Side-chain replacements in a nanobody against an acyl carrier protein

The surface covered in this study is a patch of loops and helical segments, with both nonpolar and charged side chains, on an acyl carrier protein from Streptosporangiales. The binder is a nanobody, whose variable loops are CDR1, CDR2 and CDR3.

Target: MSGAQPDGVTVDAVVAVIRRHLAELLVMEPDEIDPDLPLTAYGLDSQSAVSLVAVLEDWSGAPIDAAIVFDRPSVAELAEAAVAAVQGRPAT

Starting nanobody: QVKLQQSGGGLVQPGGSLRLSCAASESISRISTMGWYRQAPGNQRELVATIFVGDRLKYADSVKGRFTISRDNAKNTVYLQMNNLEPGDTAVYYCNLIPFRGSHDEDEYWGQGTQVTVSS

A model of the two together, with the target as the first chain:
């Protein structure tokens, strides 16, 4: 399963949001963050990872299950979860 | 596949210094996490120091200001400089390497252990 999302919310777009947030938190450049590495590779503890999920919820307007943090996700995997949450959100 | 060879331990007087080395059999890169752990008799293994991807450092509170972790990628080696050693630093020290290849890379490698004894 590959390719860009048709709705303009893509995994790549969410990866960019996550990279910017992590770059600020870790005092790094966004380009230094490899989206295929787990967050724990950068030393991000689970408390900070849960806070990142909250940032993504605020940005996207969709709830994201913070329990994903305990699966040691990569940036890309977290982005995929965020896209899935946005696309699966019921109409209200 | 990666072997970690440790050296540099031994017996030292309180207040003394030791430098531990841990050489990897393959190239280590900036996309790997390396660290030092220690285990004293009757205790659980505890983190001493870690270098994360991006060269961020973490130290156990008990060693801050006394121990310094560093690495030399050209030599595939991580070091632990231990200064002002105390009897409570007596333990077997283990180096650890996690070479990241993807989001779920669980390849974790440990060195054989190096005894450090701080005794007068």
């Amino acid at each position: 399963m590959s390719g860009a999302q048709p709705d303009g919310v893509t995994v790549d777009a969410v990866v960019a949001v996550i990279r910017r947030h992590l770059a600020e938190l870790l005092v790094m450049e966004p380009d230094e963050i490899d989206p295929d590495l787990p967050l724990t590779a950068y030393g991000l503890d689970s408390q900070s990872a849960v806070s990142l999920v909250a940032v993504l919820e605020d940005w996207s307007g969709a709830p994201i299950d913070a329990a994903i943090v305990f699966d040691r996700p990569s940036v890309a995997e977290l982005a995929e979860a965020a896209v899935a949450a946005v696309q699966g959100r019921p109409a209200t | 596949q990666v072997k970690l060879q440790q050296s540099g331990g031994g017996l030292v007087q309180p207040g003394g210094s030791l430098r531990l080395s841990c050489a990897a059999s393959e190239s280590i890169s900036r996309i790997s996490t390396m660290g030092w752990y220690r285990q004293a008799p009757g205790n659980q293994r505890e983190l001493v120091a870690t270098i994360f991807v991006g060269d961020r450092l973490k130290y156990a509170d008990s060693v801050k200001g006394r121990f310094t972790i560093s690495r030399d990628n050209a030599k595939n080696t991580v070091y632990l400089q231990m200064n002002n050693l105390e009897p409570g630093d007596t333990a077997v020290y283990y180096c650890n390497l996690i070479p990241f290849r993807g989001s779920h890379d669980e390849d974790e490698y440990w060195g054989q252990g190096t005894q450090v004894t701080v005794s007068s």

All structures and binding outcomes here are computed predictions, with no measurements behind them. Numbering is sequential along each chain, and residues belong to the nanobody unless assigned to the target. Each step modifies the template, the best design so far. The first template has no reliably modelled pose.

Step 1. Problem: Is Arg56→Tyr + Ser103→Phe + His104→Tyr an upgrade? Solution: No, a predicted downgrade. The new aromatic rings in CDR2 and CDR3 yield no dependable pose, so contacts cannot explain the decline.

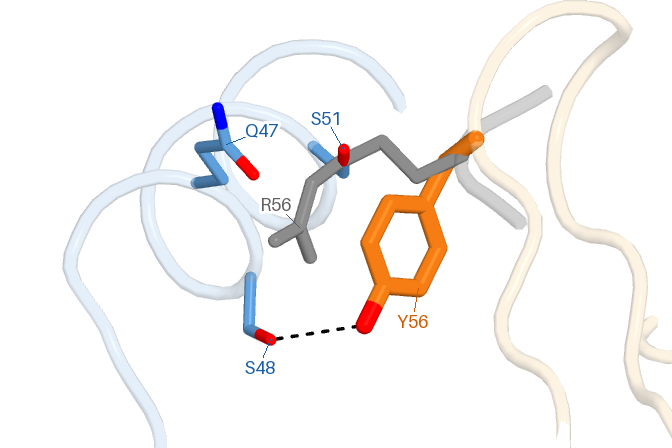
Arg56→Tyr is overlaid near target Gln47, Ser48 and Ser51, with the old side chain gray, the new orange and target residues blue. Dashes in these pictures mark polar contacts in a single prediction; the description keeps to bonds found in a majority of the models.

Step 2. Problem: Determine whether Arg56→Lys + His104→Tyr retains, exceeds, or falls short of the template's binding. Solution: It is predicted to fall short. Position 56 stays positive and 104 gains a phenol ring, but the nanobody's placement remains uncertain.

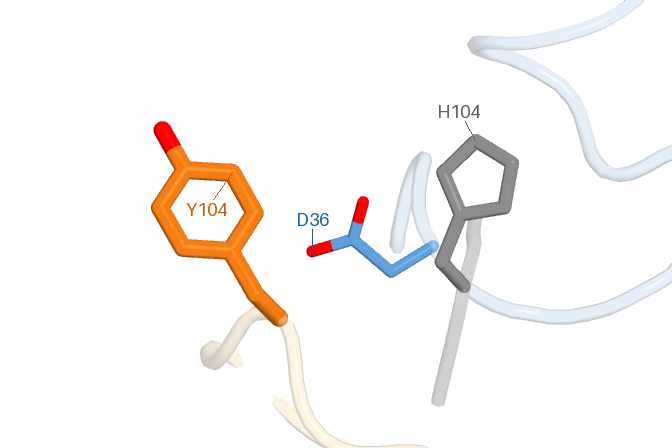
His104→Tyr is overlaid near target Asp36.

Step 3. Problem: With Phe52→Leu + Val53→Met + Arg56→Lys, is binding tightened or loosened? Solution: Seemingly neither, as modelled. These CDR2 replacements preserve nonpolar or positive character without settling the pose, and the template stays.

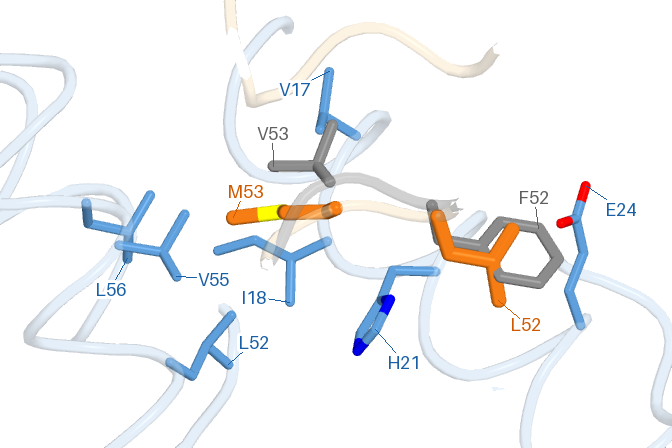
Val53→Met + Phe52→Leu is overlaid near target His21, Leu52 and Val55.

Step 4. Problem: Is Ile31→Met + Phe52→Gln + Ser103→Gly an upgrade? Solution: No, a computed downgrade. All three loops change, and without a trustworthy pose the cause is unclear.

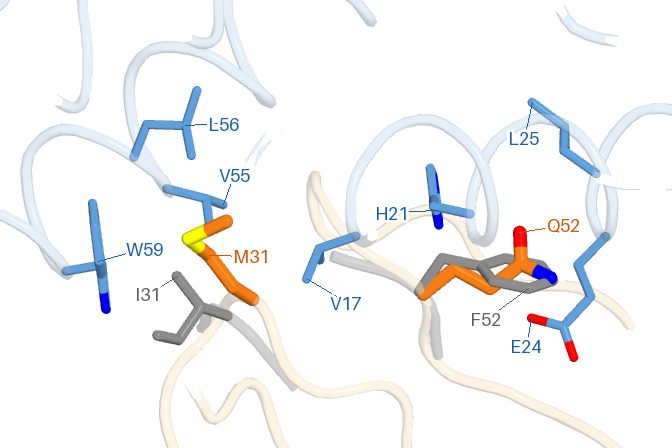
Phe52→Gln + Ile31→Met is overlaid near target His21, Leu25 and Trp59.

Step 5. Problem: Determine whether Phe52→Trp + Val53→Ser + Phe100→Gln retains, exceeds, or falls short of the template's binding. Solution: Predicted binding falls short. Two nonpolar side chains turn polar, but there are no reliable contacts to interpret.

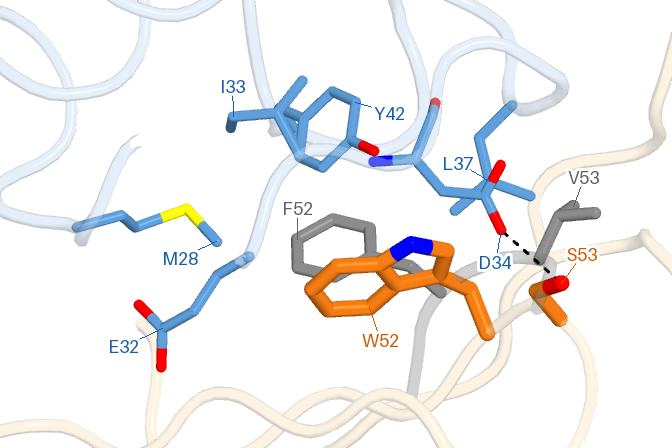
Phe52→Trp + Val53→Ser is overlaid near target Met28, Leu37 and Tyr42.

Step 6. Problem: With Ile31→His + Ser103→Ala + His104→Arg, is binding tightened or loosened? Solution: Tightened, by the look of the prediction, and a defined pose emerges. In CDR1, His31 rests against target Leu37. In CDR3, Ala103 grazes target Asp36, while Arg104 forms salt bridges with target Asp71 and Glu77 and hydrogen-bonds to the former's backbone. Matching this acidic patch with a positive charge plausibly helps, though no replacement is isolated. All three enter the template.

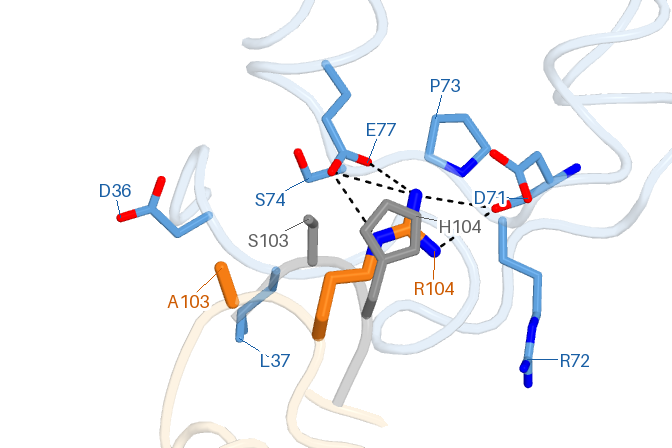
His104→Arg + Ser103→Ala appears with target Asp36, Asp71 and Glu77.

Step 7. Problem: Is Phe52→Tyr + Arg56→Lys + Gly102→Ala an upgrade? Solution: No, a large predicted downgrade. In the template, Phe52 lies against target Ala41, Tyr42 and Gly43, Arg56 meets target Leu26, and Gly102 has no steady partner. Although the replacements are chemically mild, the pose becomes uncertain, for reasons the contacts do not reveal.

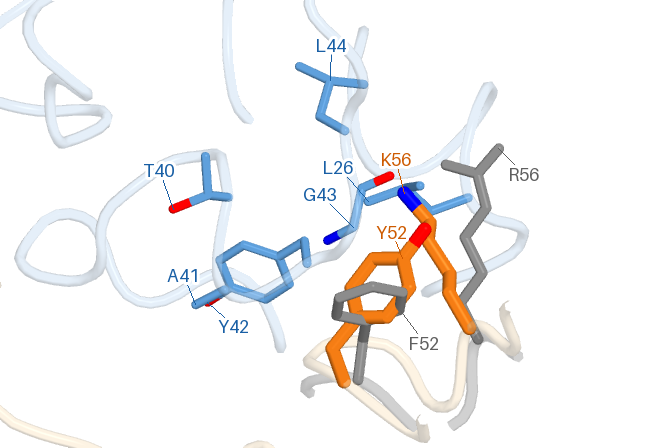
Phe52→Tyr + Arg56→Lys is overlaid near target Leu26, Tyr42 and Gly43.

Step 8. Problem: Determine whether Phe52→Tyr + Arg56→Lys + Pro99→Asn retains, exceeds, or falls short of the template's binding. Solution: Predicted binding far exceeds it. Tyr52 keeps the aromatic packing, Lys56 trades target Leu26 for a hydrogen bond to the backbone of target Gly43, and Arg104 gains one to the backbone of target Arg72. Position 99 makes no steady contact before or after, so removing proline's constraint may let CDR3 settle better. Step 7 also differs at 102, however, leaving the credit uncertain. All three are carried forward.

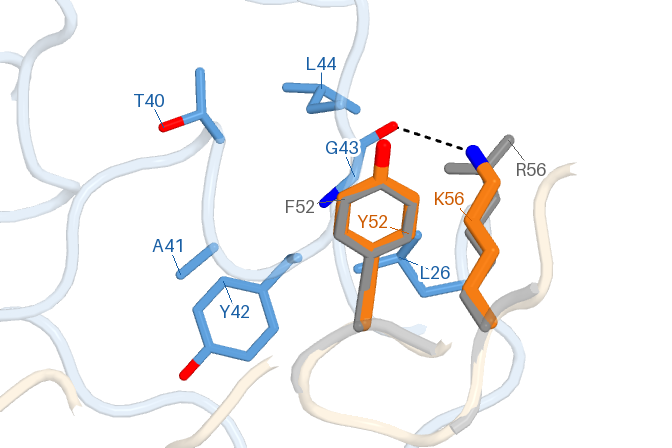
Phe52→Tyr + Arg56→Lys appears with target Leu26, Ala41 and Gly43.

Step 9. Problem: With Thr33→Phe + Lys56→Met + Arg104→Asn, is binding tightened or loosened? Solution: Greatly loosened, as modelled, with no dependable pose left. Methionine cannot reproduce Lys56's hydrogen bond, neutral asparagine cannot form Arg104's salt bridges, and phenylalanine may crowd target Ala41, where Thr33 rests. Any of these could contribute.

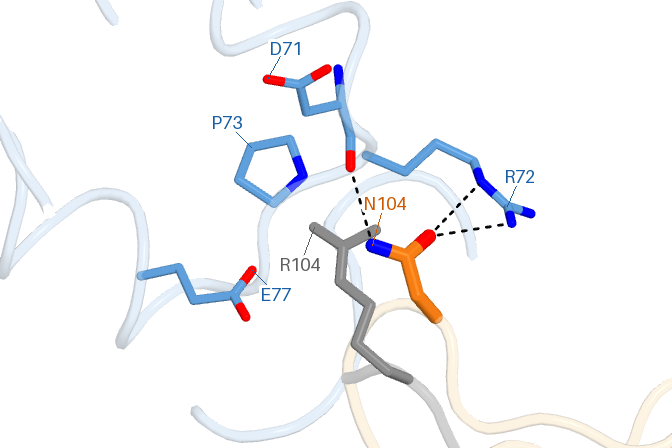
Arg104→Asn appears with target Asp71, Arg72 and Glu77.

Step 10. Problem: Is Gly54→Val + Gly102→Asn an upgrade? Solution: No, a steep computed downgrade. Val54 presses on target Met28, which glycine only brushes, and position 102 still skims the surface. Ala103 gains contact with target Pro38, but Lys56 loses its hydrogen bond and Phe100 its packing against target Leu37. The larger side chains may displace the loops.

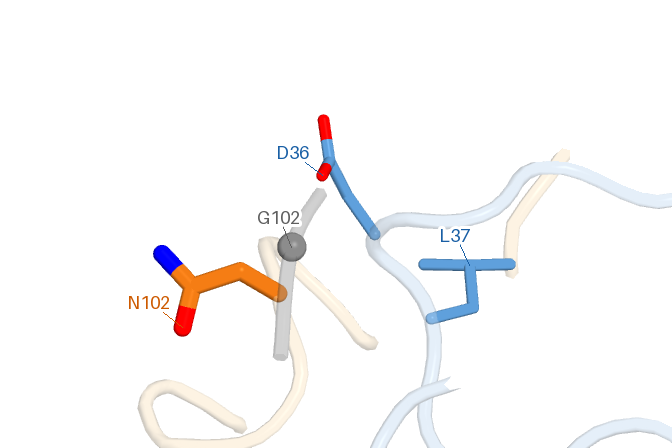
Gly102→Asn appears with target Asp36 and Leu37.

Step 11. Problem: Determine whether Gly54→Leu + Glu106→Gln retains, exceeds, or falls short of the template's binding. Solution: It is expected to fall short. Leu54 reaches target Met28, Glu32 and Tyr42, while position 106 gives up a faint contact with target Pro38. Lys56's hydrogen bond, Phe100's packing against target Leu37 and Arg104's salt bridge to target Asp71 disappear. Again, bulk at 54 seems to cost contacts elsewhere.

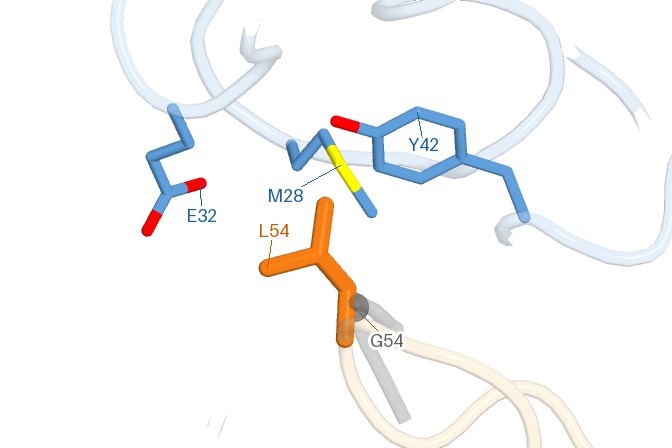
Gly54→Leu appears with target Met28, Glu32 and Tyr42.

Step 12. Problem: With Lys56→Phe + Gly102→Thr + Arg104→Lys, is binding tightened or loosened? Solution: Loosened, going by the prediction. Phe56 lacks the hydrogen bond to target Gly43, and Thr102 only grazes the surface. Lys104 keeps both backbone bonds and the salt bridge to target Glu77, but loses the bridge to target Asp71. Arginine's broader charged group may span this patch better.

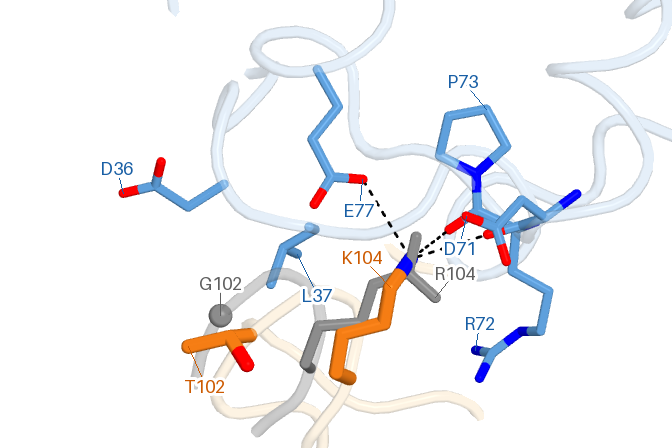
Arg104→Lys + Gly102→Thr appears with target Asp36, Asp71 and Glu77.

Step 13. Problem: Is Phe100→Ser + Ala103→Tyr an upgrade? Solution: No, a major predicted downgrade. Phe100 covers target Leu37, Pro38 and Ala41, a nonpolar patch that small, polar serine hardly reaches. Tyr103 hydrogen-bonds to target Glu77, replacing Ala103's backbone bond with target Asp36. His31, Thr33 and Arg104 also lose contacts, suggesting a wider shift.

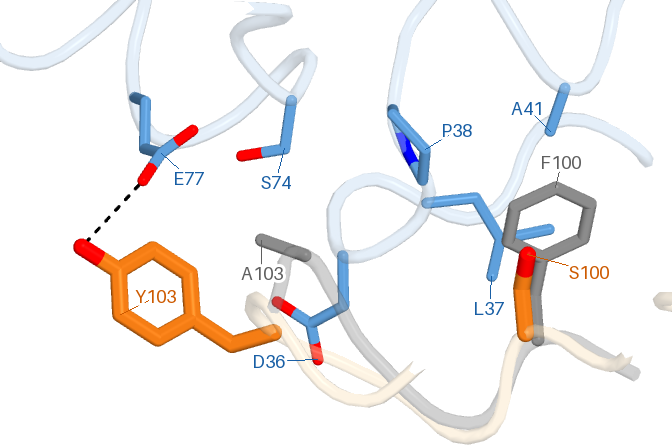
Ala103→Tyr + Phe100→Ser appears with target Leu37, Ala41 and Glu77.

Step 14. Problem: Determine whether Lys56→Asn + Gly102→Ala retains, exceeds, or falls short of the template's binding. Solution: Computed binding exceeds it. Position 56 moves its hydrogen bond from the backbone of target Gly43 to that of target Leu26, which may suit the shorter amide. Ala102, like glycine, skims target Asp36, Leu37 and Pro38. Both join the template, their separate contributions unknown.

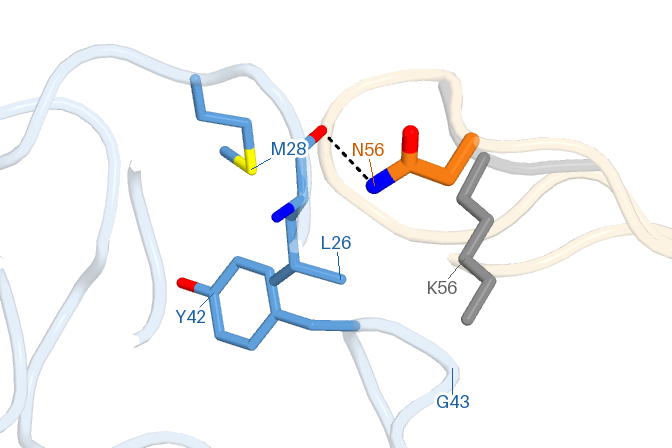
Lys56→Asn appears with target Leu26 and Gly43.

Step 15. Problem: With Asn56→Lys + Phe100→Val + Arg101→Tyr, is binding tightened or loosened? Solution: Sharply loosened, as predicted. The replacements alter the hydrogen-bond partner of target Leu26 and two CDR3 neighbors of target Leu37. No reliable pose remains to show which matters.

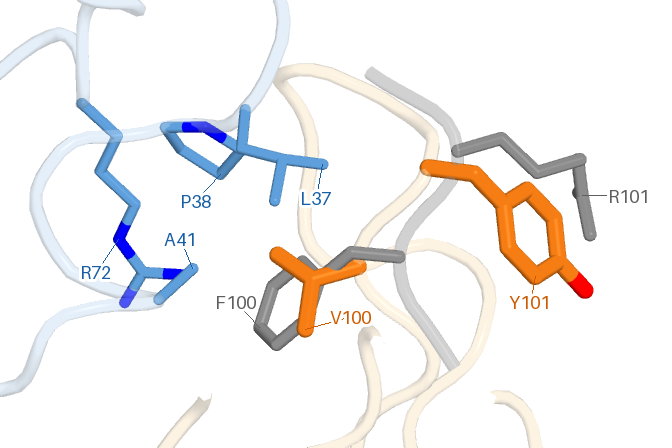
Phe100→Val + Arg101→Tyr appears with target Leu37, Pro38 and Ala41.

Step 16. Problem: Is Asp55→Gly + Phe100→Val an upgrade? Solution: No, more of a predicted sidegrade, so the template stays. Position 55 has no steady partner either way, and Asn56 loses its hydrogen bond. Val100 still covers target Leu37, Pro38 and Ala41, suggesting that a nonpolar side chain can serve here without a ring.

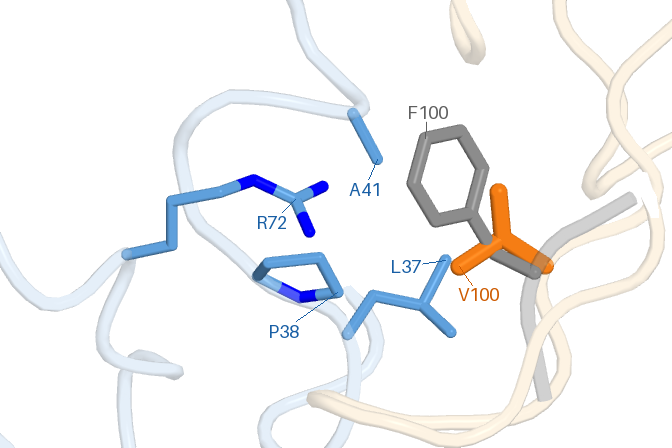
Phe100→Val appears with target Leu37, Pro38 and Ala41.

Step 17. Problem: Determine whether Met34→Leu + Arg101→Tyr retains, exceeds, or falls short of the template's binding. Solution: It retains it, as modelled, and neither replacement is kept. Position 34 makes no steady contact, and either residue at 101 merely brushes target Leu37. With Val100 and Tyr101 each tolerated, step 15 may reflect their combination, or the pairing of Lys56 with Ala102, also present in step 7.

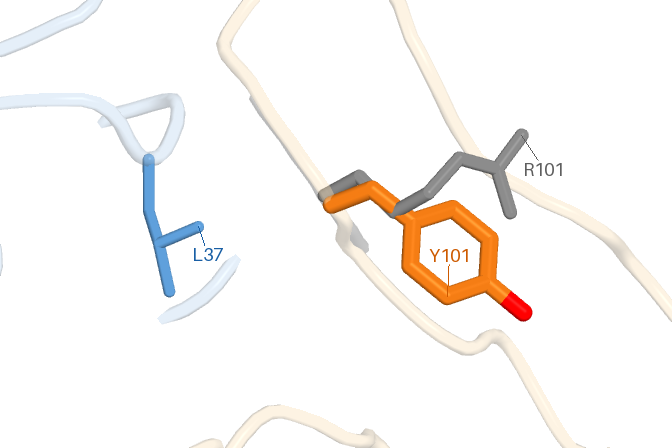
Arg101→Tyr appears with target Leu37.

Step 18. Problem: With Thr33→Val + Tyr52→Glu + Val53→Leu, is binding tightened or loosened? Solution: Much loosened, by the look of the model. Val33 keeps contact with target Ala41, but Glu52 loses target Ala41 and Tyr42. Leu53 holds its backbone bond to target Ala41 while losing target Leu37, and Asn56's hydrogen bond disappears. Exchanging a ring for a charge against this uncharged surface is a plausible cause, though it is not tested alone.

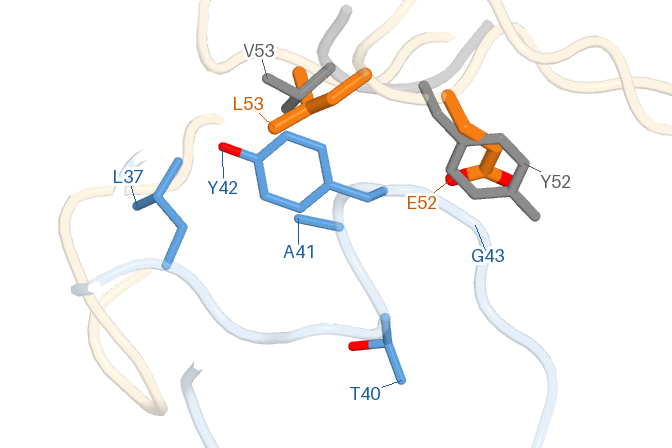
Val53→Leu + Tyr52→Glu appears with target Leu37, Ala41 and Tyr42.

The best design is the template from step 14, carrying Ile31→His + Phe52→Tyr + Arg56→Asn + Pro99→Asn + Gly102→Ala + Ser103→Ala + His104→Arg. It is predicted to bind far better than the start, with moderate confidence in its interface.

Final nanobody: QVKLQQSGGGLVQPGGSLRLSCAASESISRHSTMGWYRQAPGNQRELVATIYVGDNLKYADSVKGRFTISRDNAKNTVYLQMNNLEPGDTAVYYCNLINFRAARDEDEYWGQGTQVTVSS

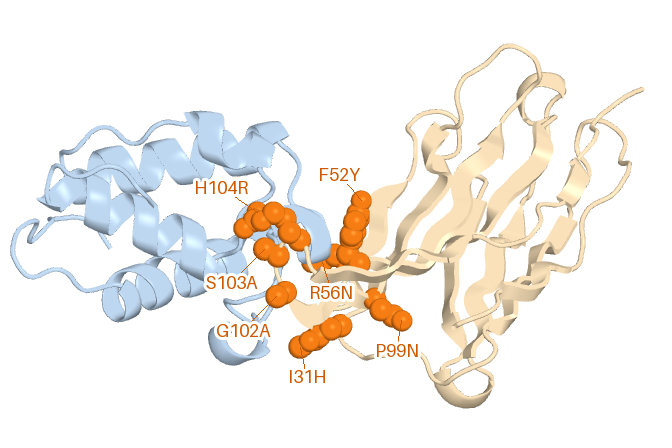
The final complex shows the target pale blue, the nanobody pale orange and side chains differing from the start as orange spheres.

The predictions favor a binder that covers target Leu37, Pro38, Ala41 and Tyr42 with an aromatic ring at 52, valine at 53 and a nonpolar side chain at 100, flanked by His31 and Thr33. Around this core, they favor hydrogen bonds to the target's backbone from the side chain of Asn56 and the backbone of a small residue at 103. Charges pair up alongside, Arg104 with target Glu77 and Glu106 with target Arg72, while Asn99 may help indirectly. Although these lessons come from combined replacements, the predictions argue against bulk at 54, 102 or 103, an acid at 52, a small polar residue at 100 and loss of the positive charge at 104.